Substitutions in a minibinder against methylated-DNA--[protein]-cysteine S-methyltransferase

The target is methylated-DNA--[protein]-cysteine S-methyltransferase from Pseudomonadota.

Target sequence: MQRPYDAILPAPFGAMGVRVTGDAVTGLEFLPPGTPAQASGLPLIARIARELDAYYADPQHPIDLPLAPAGTPFRQRVWQALLGIPSGQTLSYGQIAAQIGSAPRAVGQAVGDNPLPIVIPCHRVIAADGGLGGFMHSRTGYSQDIKRWLLRHERAL

Starting binder: DFADLRREGARYFRAFLELLAFGEDGDADVLRRFSAVNWSFVRRYNSYARSGDERLKRRAEELFAELREVYREIRRLLRRARRRR

This is the structural model for those sequences.
């Protein structure tokens, strides 16, 4: 059983579960529409809410949060490479793989294991043929709809 | 000058990855601190590169100074981890 969220924030596509550790964001999870909000008094949660709301209002908002995603050295390399993809652009799994000296399948696994979607922009990685490819292990099965929403919001489709 | 921060930051990130690979549960706080500062630094650096906003440059330089301090601790922990091997 996963640890309870420190907060649940509303989002245009549903809700966003948030986990923090110390002074860093360590988890973001897409939750289905209708999930009740869960408030928090932590200043970092208020900052996360403000940064996410700013992004929902403006796809070019440069989200700035202290992030500490847990993962292997390889996953860390992939996630750092994703920061290089600006809002409004996409890269293929093969293009990311070439940047870090790896293969598309390994990159795809690391992209899918991203614990901080949106703020680490895994949605900006798509298949070489222009198809969306995979997106996050979602508990609801609406993950493809969220990826499409994010890309349309950013005008990357 | 500013370009040097990017090269040094890449070196620091490699040290972070090494400690992540060799480290123990006691290293978790230092790794978390490095990660938080590093992601903020990279974002401010990239934002300055796109906008030319000098406030972002100054903030990136401040974050880099903090990153260097955490990097020194990572180096100490790496030396300990290597001795345990």

The structures here are all predicted, and every binding outcome is inferred from them rather than measured.

1. E61M leaves predicted binding essentially unchanged. Neither glutamate nor methionine makes a consistent target contact from this spot on the binder's third helix, which probably explains why losing the charge matters so little. The starting design remains the running best.

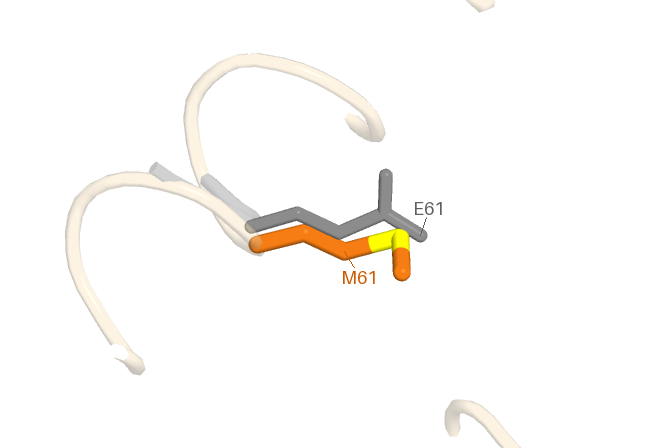
E61M, with the old side chain in gray and the new one in orange; target residues, blue in these close-ups, are too distant to appear here. Each close-up shows one of several predicted models, with close polar atoms joined by dashes; the text goes by what most predictions agree on, which may be fewer bonds.

2. R43K makes predicted binding much weaker and is dropped. Arg43, on the binder's second helix, rests against target Ile63 and hydrogen-bonds to the backbone of Ile63 and Val119. The lysine mutant has no reliable docked position. Since the charge is retained, the likely loss is arginine's reach and its ability to donate hydrogen bonds from several nitrogens.

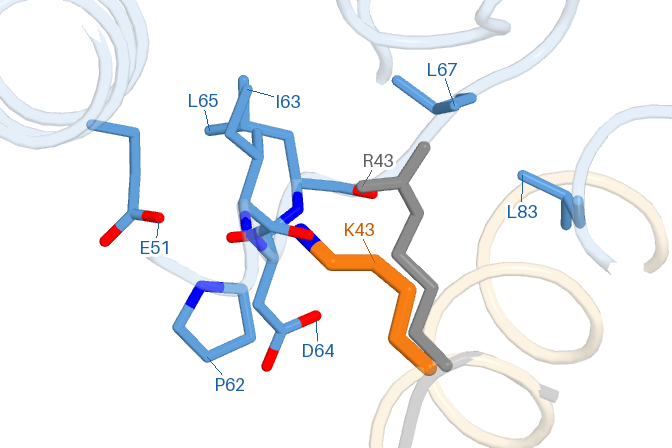
R43K overlaid on the running best's pose, near target residues including Pro62, Ile63, Asp64 and Leu65.

3. R44D is strongly disfavored by the calculation. The binder's Arg44, also on helix 2, lies against target Asp64 and forms a salt bridge with it. Aspartate would turn that attraction into repulsion, a plausible reason why no convincing complex emerges. Arg44 stays.

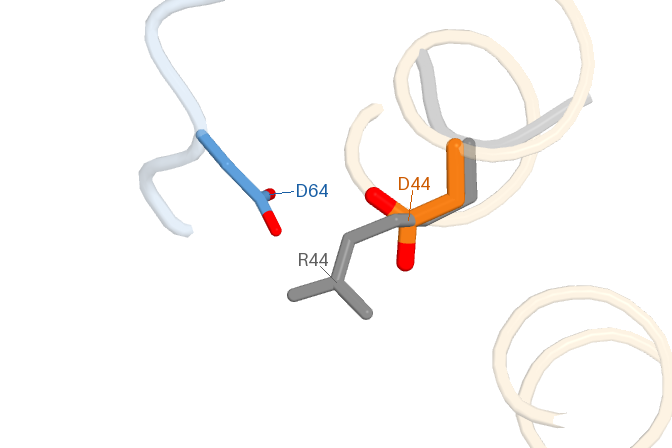
R44D superimposed on the running best's pose, beside target Asp64.

4. With N38D, predicted binding is far weaker. Asn38 on binder helix 2 hydrogen-bonds to target Gln80, whereas the mutant cannot be placed with confidence. Aspartate has nearly the same shape, so the trouble may be its negative charge or the loss of the amide's hydrogen-bond donor. The substitution is discarded.

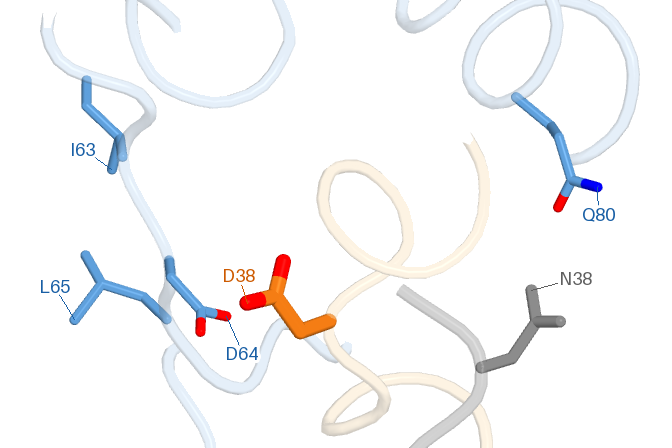
N38D overlaid on the running best's pose, with target Ile63, Asp64, Leu65 and Gln80.

5. L20Q sharply weakens predicted binding and is not kept. Leu20, on the binder's first helix, sits against target Pro73 and Gln76. Glutamine instead hydrogen-bonds to the backbone of target Gly71, while binder Phe13 and Leu17 lose contact with target Arg77, and binder Phe16 loses target Gln76. One new polar bond seems poor compensation for looser packing along the helix.

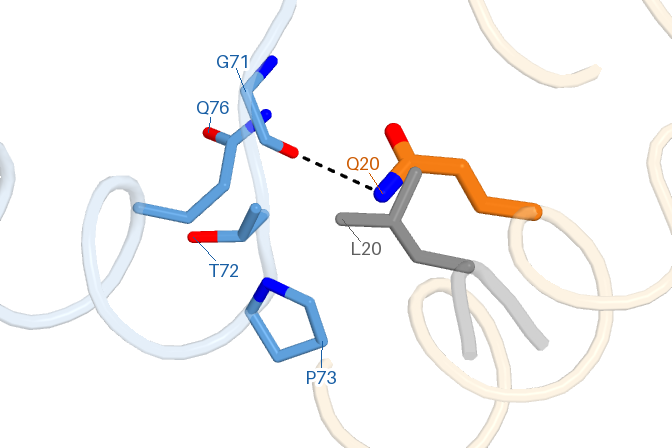
L20Q with target Gly71, Thr72, Pro73 and Gln76.

6. W39E is heavily disfavored by the calculation, so the running best stands. From binder helix 2, Trp39 nestles among target Leu67, Pro69, Trp79, Gln80, Leu83 and Ile120, a mostly hydrophobic pocket. Glutamate gives no dependable binding mode, presumably because it removes the ring and puts a charge where shedding water is costly.

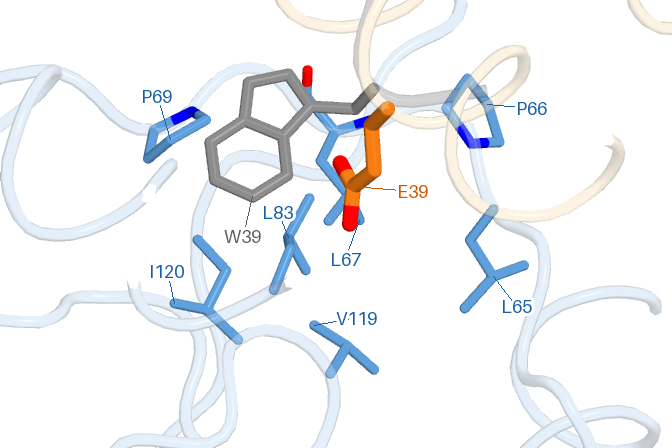
W39E placed on the running best's pose, among target residues including Leu67, Pro69, Leu83 and Ile120.

7. For N38S, predicted binding is again much weaker, and the model settles on no trustworthy complex. Serine is neutral and can donate a hydrogen bond, but it may be too short to engage target Gln80. Together with N38D, this suggests that the binder needs both the length and the amide of Asn38, which is retained.

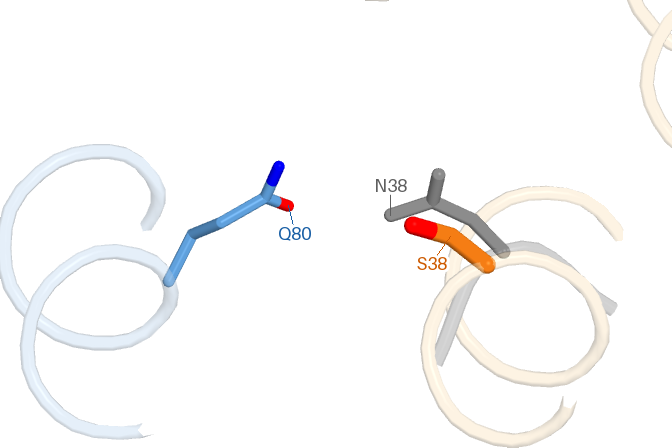
N38S superimposed on the running best's pose, next to target Gln80.

8. F16Q is strongly disfavored in the calculation and is set aside. Phe16 on binder helix 1 leans on target Gln76; with glutamine in its place, the docking becomes uncertain. Although Gln76 has a polar tip, its methylenes and flat amide can lie against a ring, and a flexible polar partner may not give the same support.

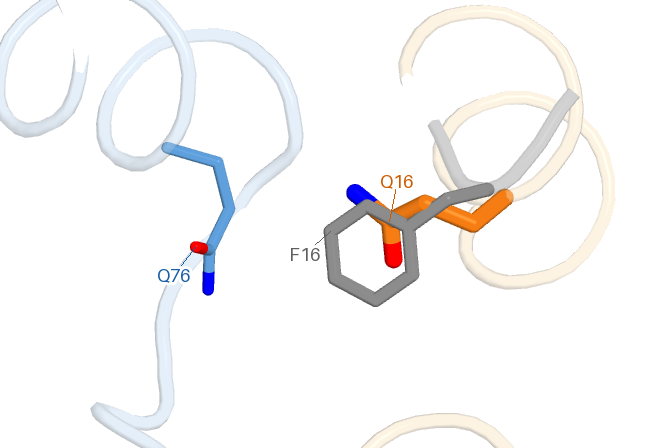
F16Q overlaid on the running best's pose, with target Gln76.

9. L20M gives far weaker predicted binding. Methionine preserves the binder's contact with target Gln76 but loses the one with Pro73. Hydrophobicity alone therefore appears insufficient, and leucine's branched shape may be what lets it meet both residues. Leu20 stays.

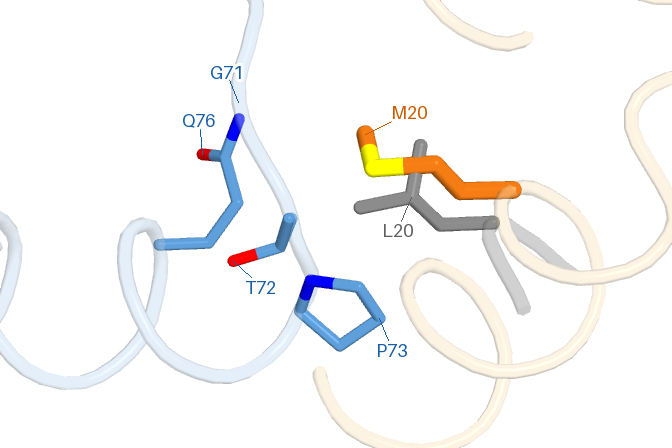
L20M beside target Gly71, Thr72, Pro73 and Gln76.

10. W39L greatly weakens predicted binding and is rejected. The mutant yields no credible pose in which to examine new contacts. Leucine matches the greasy character of the pocket around target Leu67, Trp79 and Ile120, but it probably lacks the bulk and flat face to fill it.

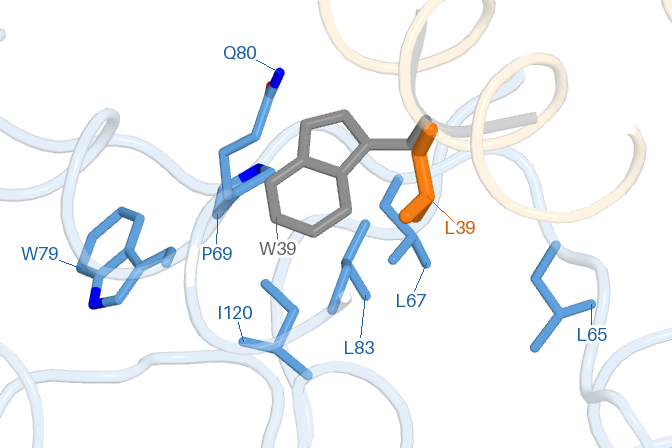
W39L placed on the running best's pose, with target residues including Leu67, Pro69, Trp79, Leu83 and Ile120.

11. A21N is disfavored by the calculation by a wide margin. Ala21 on binder helix 1 only grazes target Pro73, yet asparagine leaves the binder without a well-defined placement. So slight a contact does not explain the result, though crowding or asparagine's poorer helix propensity could contribute. Alanine is kept.

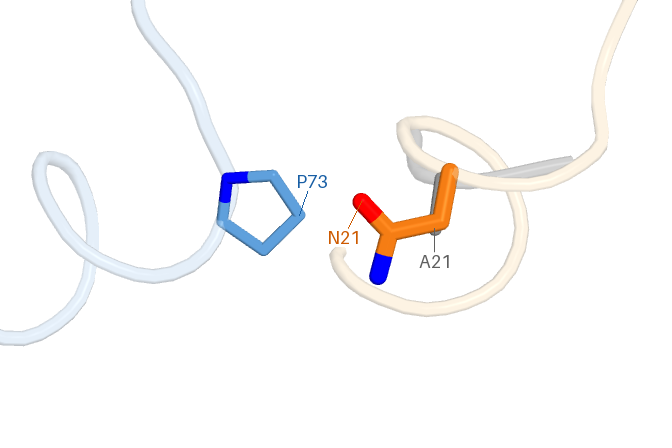
A21N superimposed on the running best's pose, near target Pro73.

12. After F13T, predicted binding is much weaker. Phe13 on binder helix 1 spans target Gln76, Arg77 and Gln80 along the face of a helix. The threonine mutant has no reliable bound arrangement, likely because a small, beta-branched side chain cannot cover that stretch. The running best is unchanged.

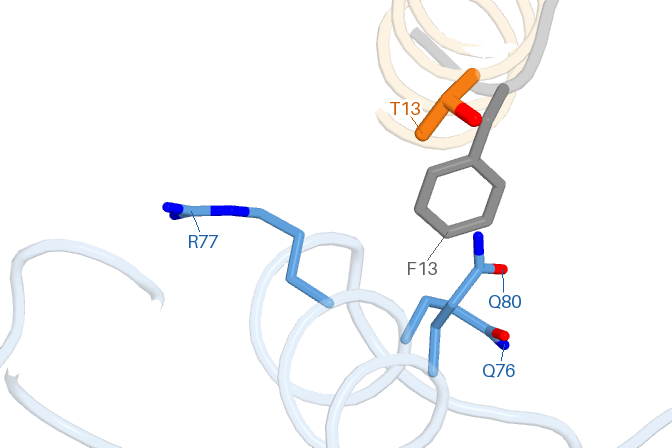
F13T overlaid on the running best's pose, with target Gln76, Arg77 and Gln80.

13. L20G is heavily disfavored by the calculation and is discarded. Glycine keeps no stable contact where leucine meets target Pro73 and Gln76, and binder Phe16 also comes away from Gln76. Glycine may loosen the helix, but the common thread in the three substitutions at this position is lost packing against Pro73.

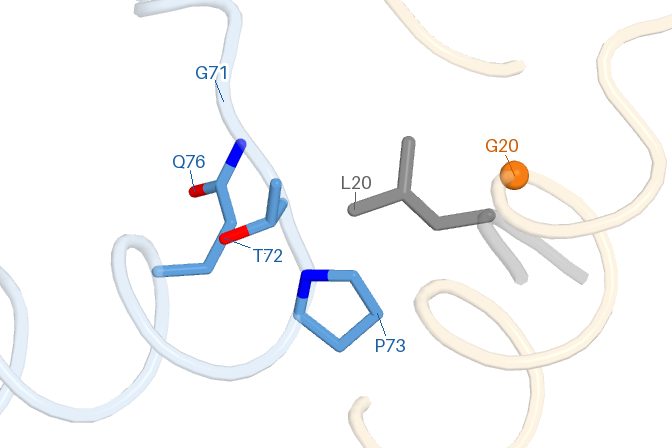
L20G with target Gly71, Thr72, Pro73 and Gln76.

14. L17A leaves predicted binding far weaker, so the starting design is still the running best. Leu17 sits amid the contact face of binder helix 1, touching target Pro73, Gln76 and Arg77. Trimming it to a methyl group probably opens a gap there, and the mutant cannot be docked convincingly.

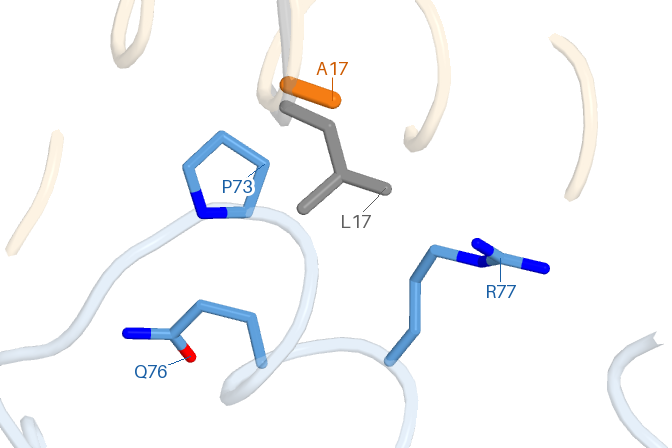
L17A placed on the running best's pose, beside target Pro73, Gln76 and Arg77.

15. With N46H, predicted binding is stronger, and this mutant becomes the running best. Asn46 on binder helix 2 only brushes target Leu83, whereas histidine settles against both Leu83 and Gly84. The larger, flat ring seems to extend the interface over the end of that target helix, where glycine's lack of a side chain allows a close approach.

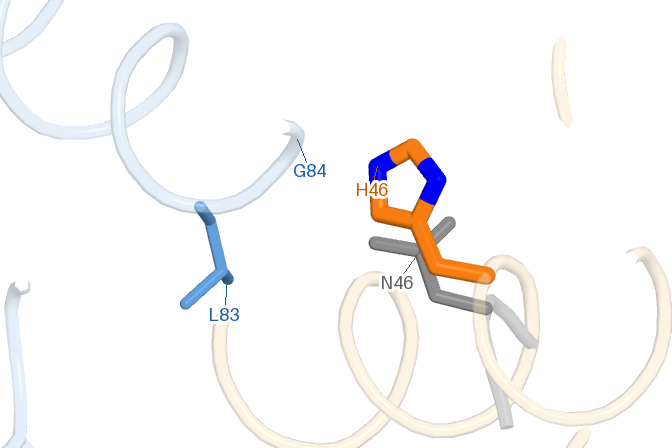
N46H with target Leu83 and Gly84.

16. W39F, added on top of N46H, is favored by the calculation over the running best and is carried forward. Phenylalanine keeps the contacts with target Leu67, Pro69, Trp79, Leu83 and Ile120, giving up only the polar Gln80. Given the glutamate and leucine results, the pocket appears to prefer an aromatic ring. The smaller, wholly nonpolar ring may fit more comfortably, although the contacts alone do not establish why it does better.

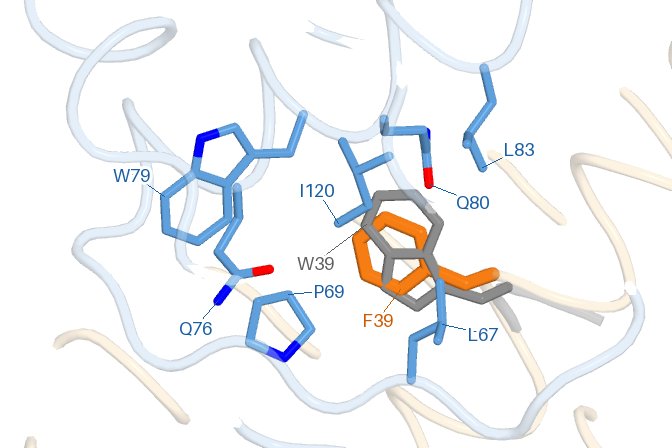
W39F among target Leu67, Pro69, Gln76, Trp79, Gln80, Leu83 and Ile120.

The best design overall carries N46H and W39F. Its interface is modelled with confidence, and its predicted binding is much stronger than that of the starting design.

Final binder: DFADLRREGARYFRAFLELLAFGEDGDADVLRRFSAVNFSFVRRYHSYARSGDERLKRRAEELFAELREVYREIRRLLRRARRRR

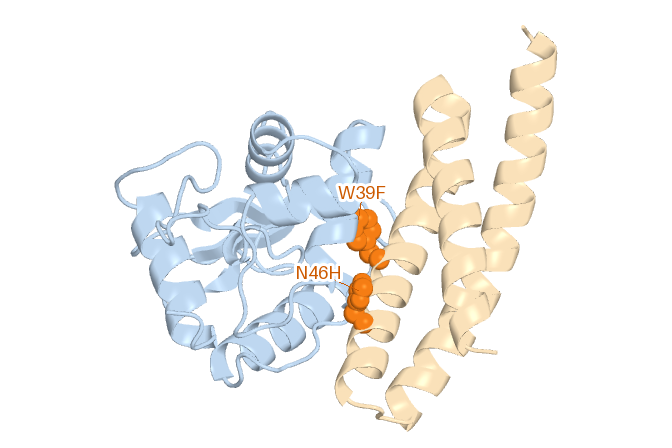
The whole final complex, with the target in pale blue, the binder in pale orange, and the W39F and N46H side chains as orange spheres.

Against this target, the predictions favor an interface carried by two binder helices. On helix 2, they favor an aromatic ring at position 39, preferably phenylalanine, in the pocket lined by target Leu67, Pro69, Trp79, Leu83 and Ile120, along with His46 against target Leu83 and Gly84. The preferred polar residues are specific: Asn38 for target Gln80, Arg43 for the backbone of target Ile63 and Val119, and the positive Arg44 opposite target Asp64. In the final model, binder Arg59 also pairs with that aspartate, though no mutant tests its contribution.

On helix 1, the predictions favor a bulky nonpolar face of Phe13, Phe16, Leu17 and Leu20 over target Pro73, Gln76, Arg77 and Gln80, with the small Ala21 alongside. They disfavor shrinking that face or making it polar, and they disfavor acidic side chains at binder positions 38, 39 and 44. Even the conservative-looking R43K and L20M cost a great deal of predicted binding, so shape and hydrogen-bond geometry appear to matter along with charge and hydrophobicity.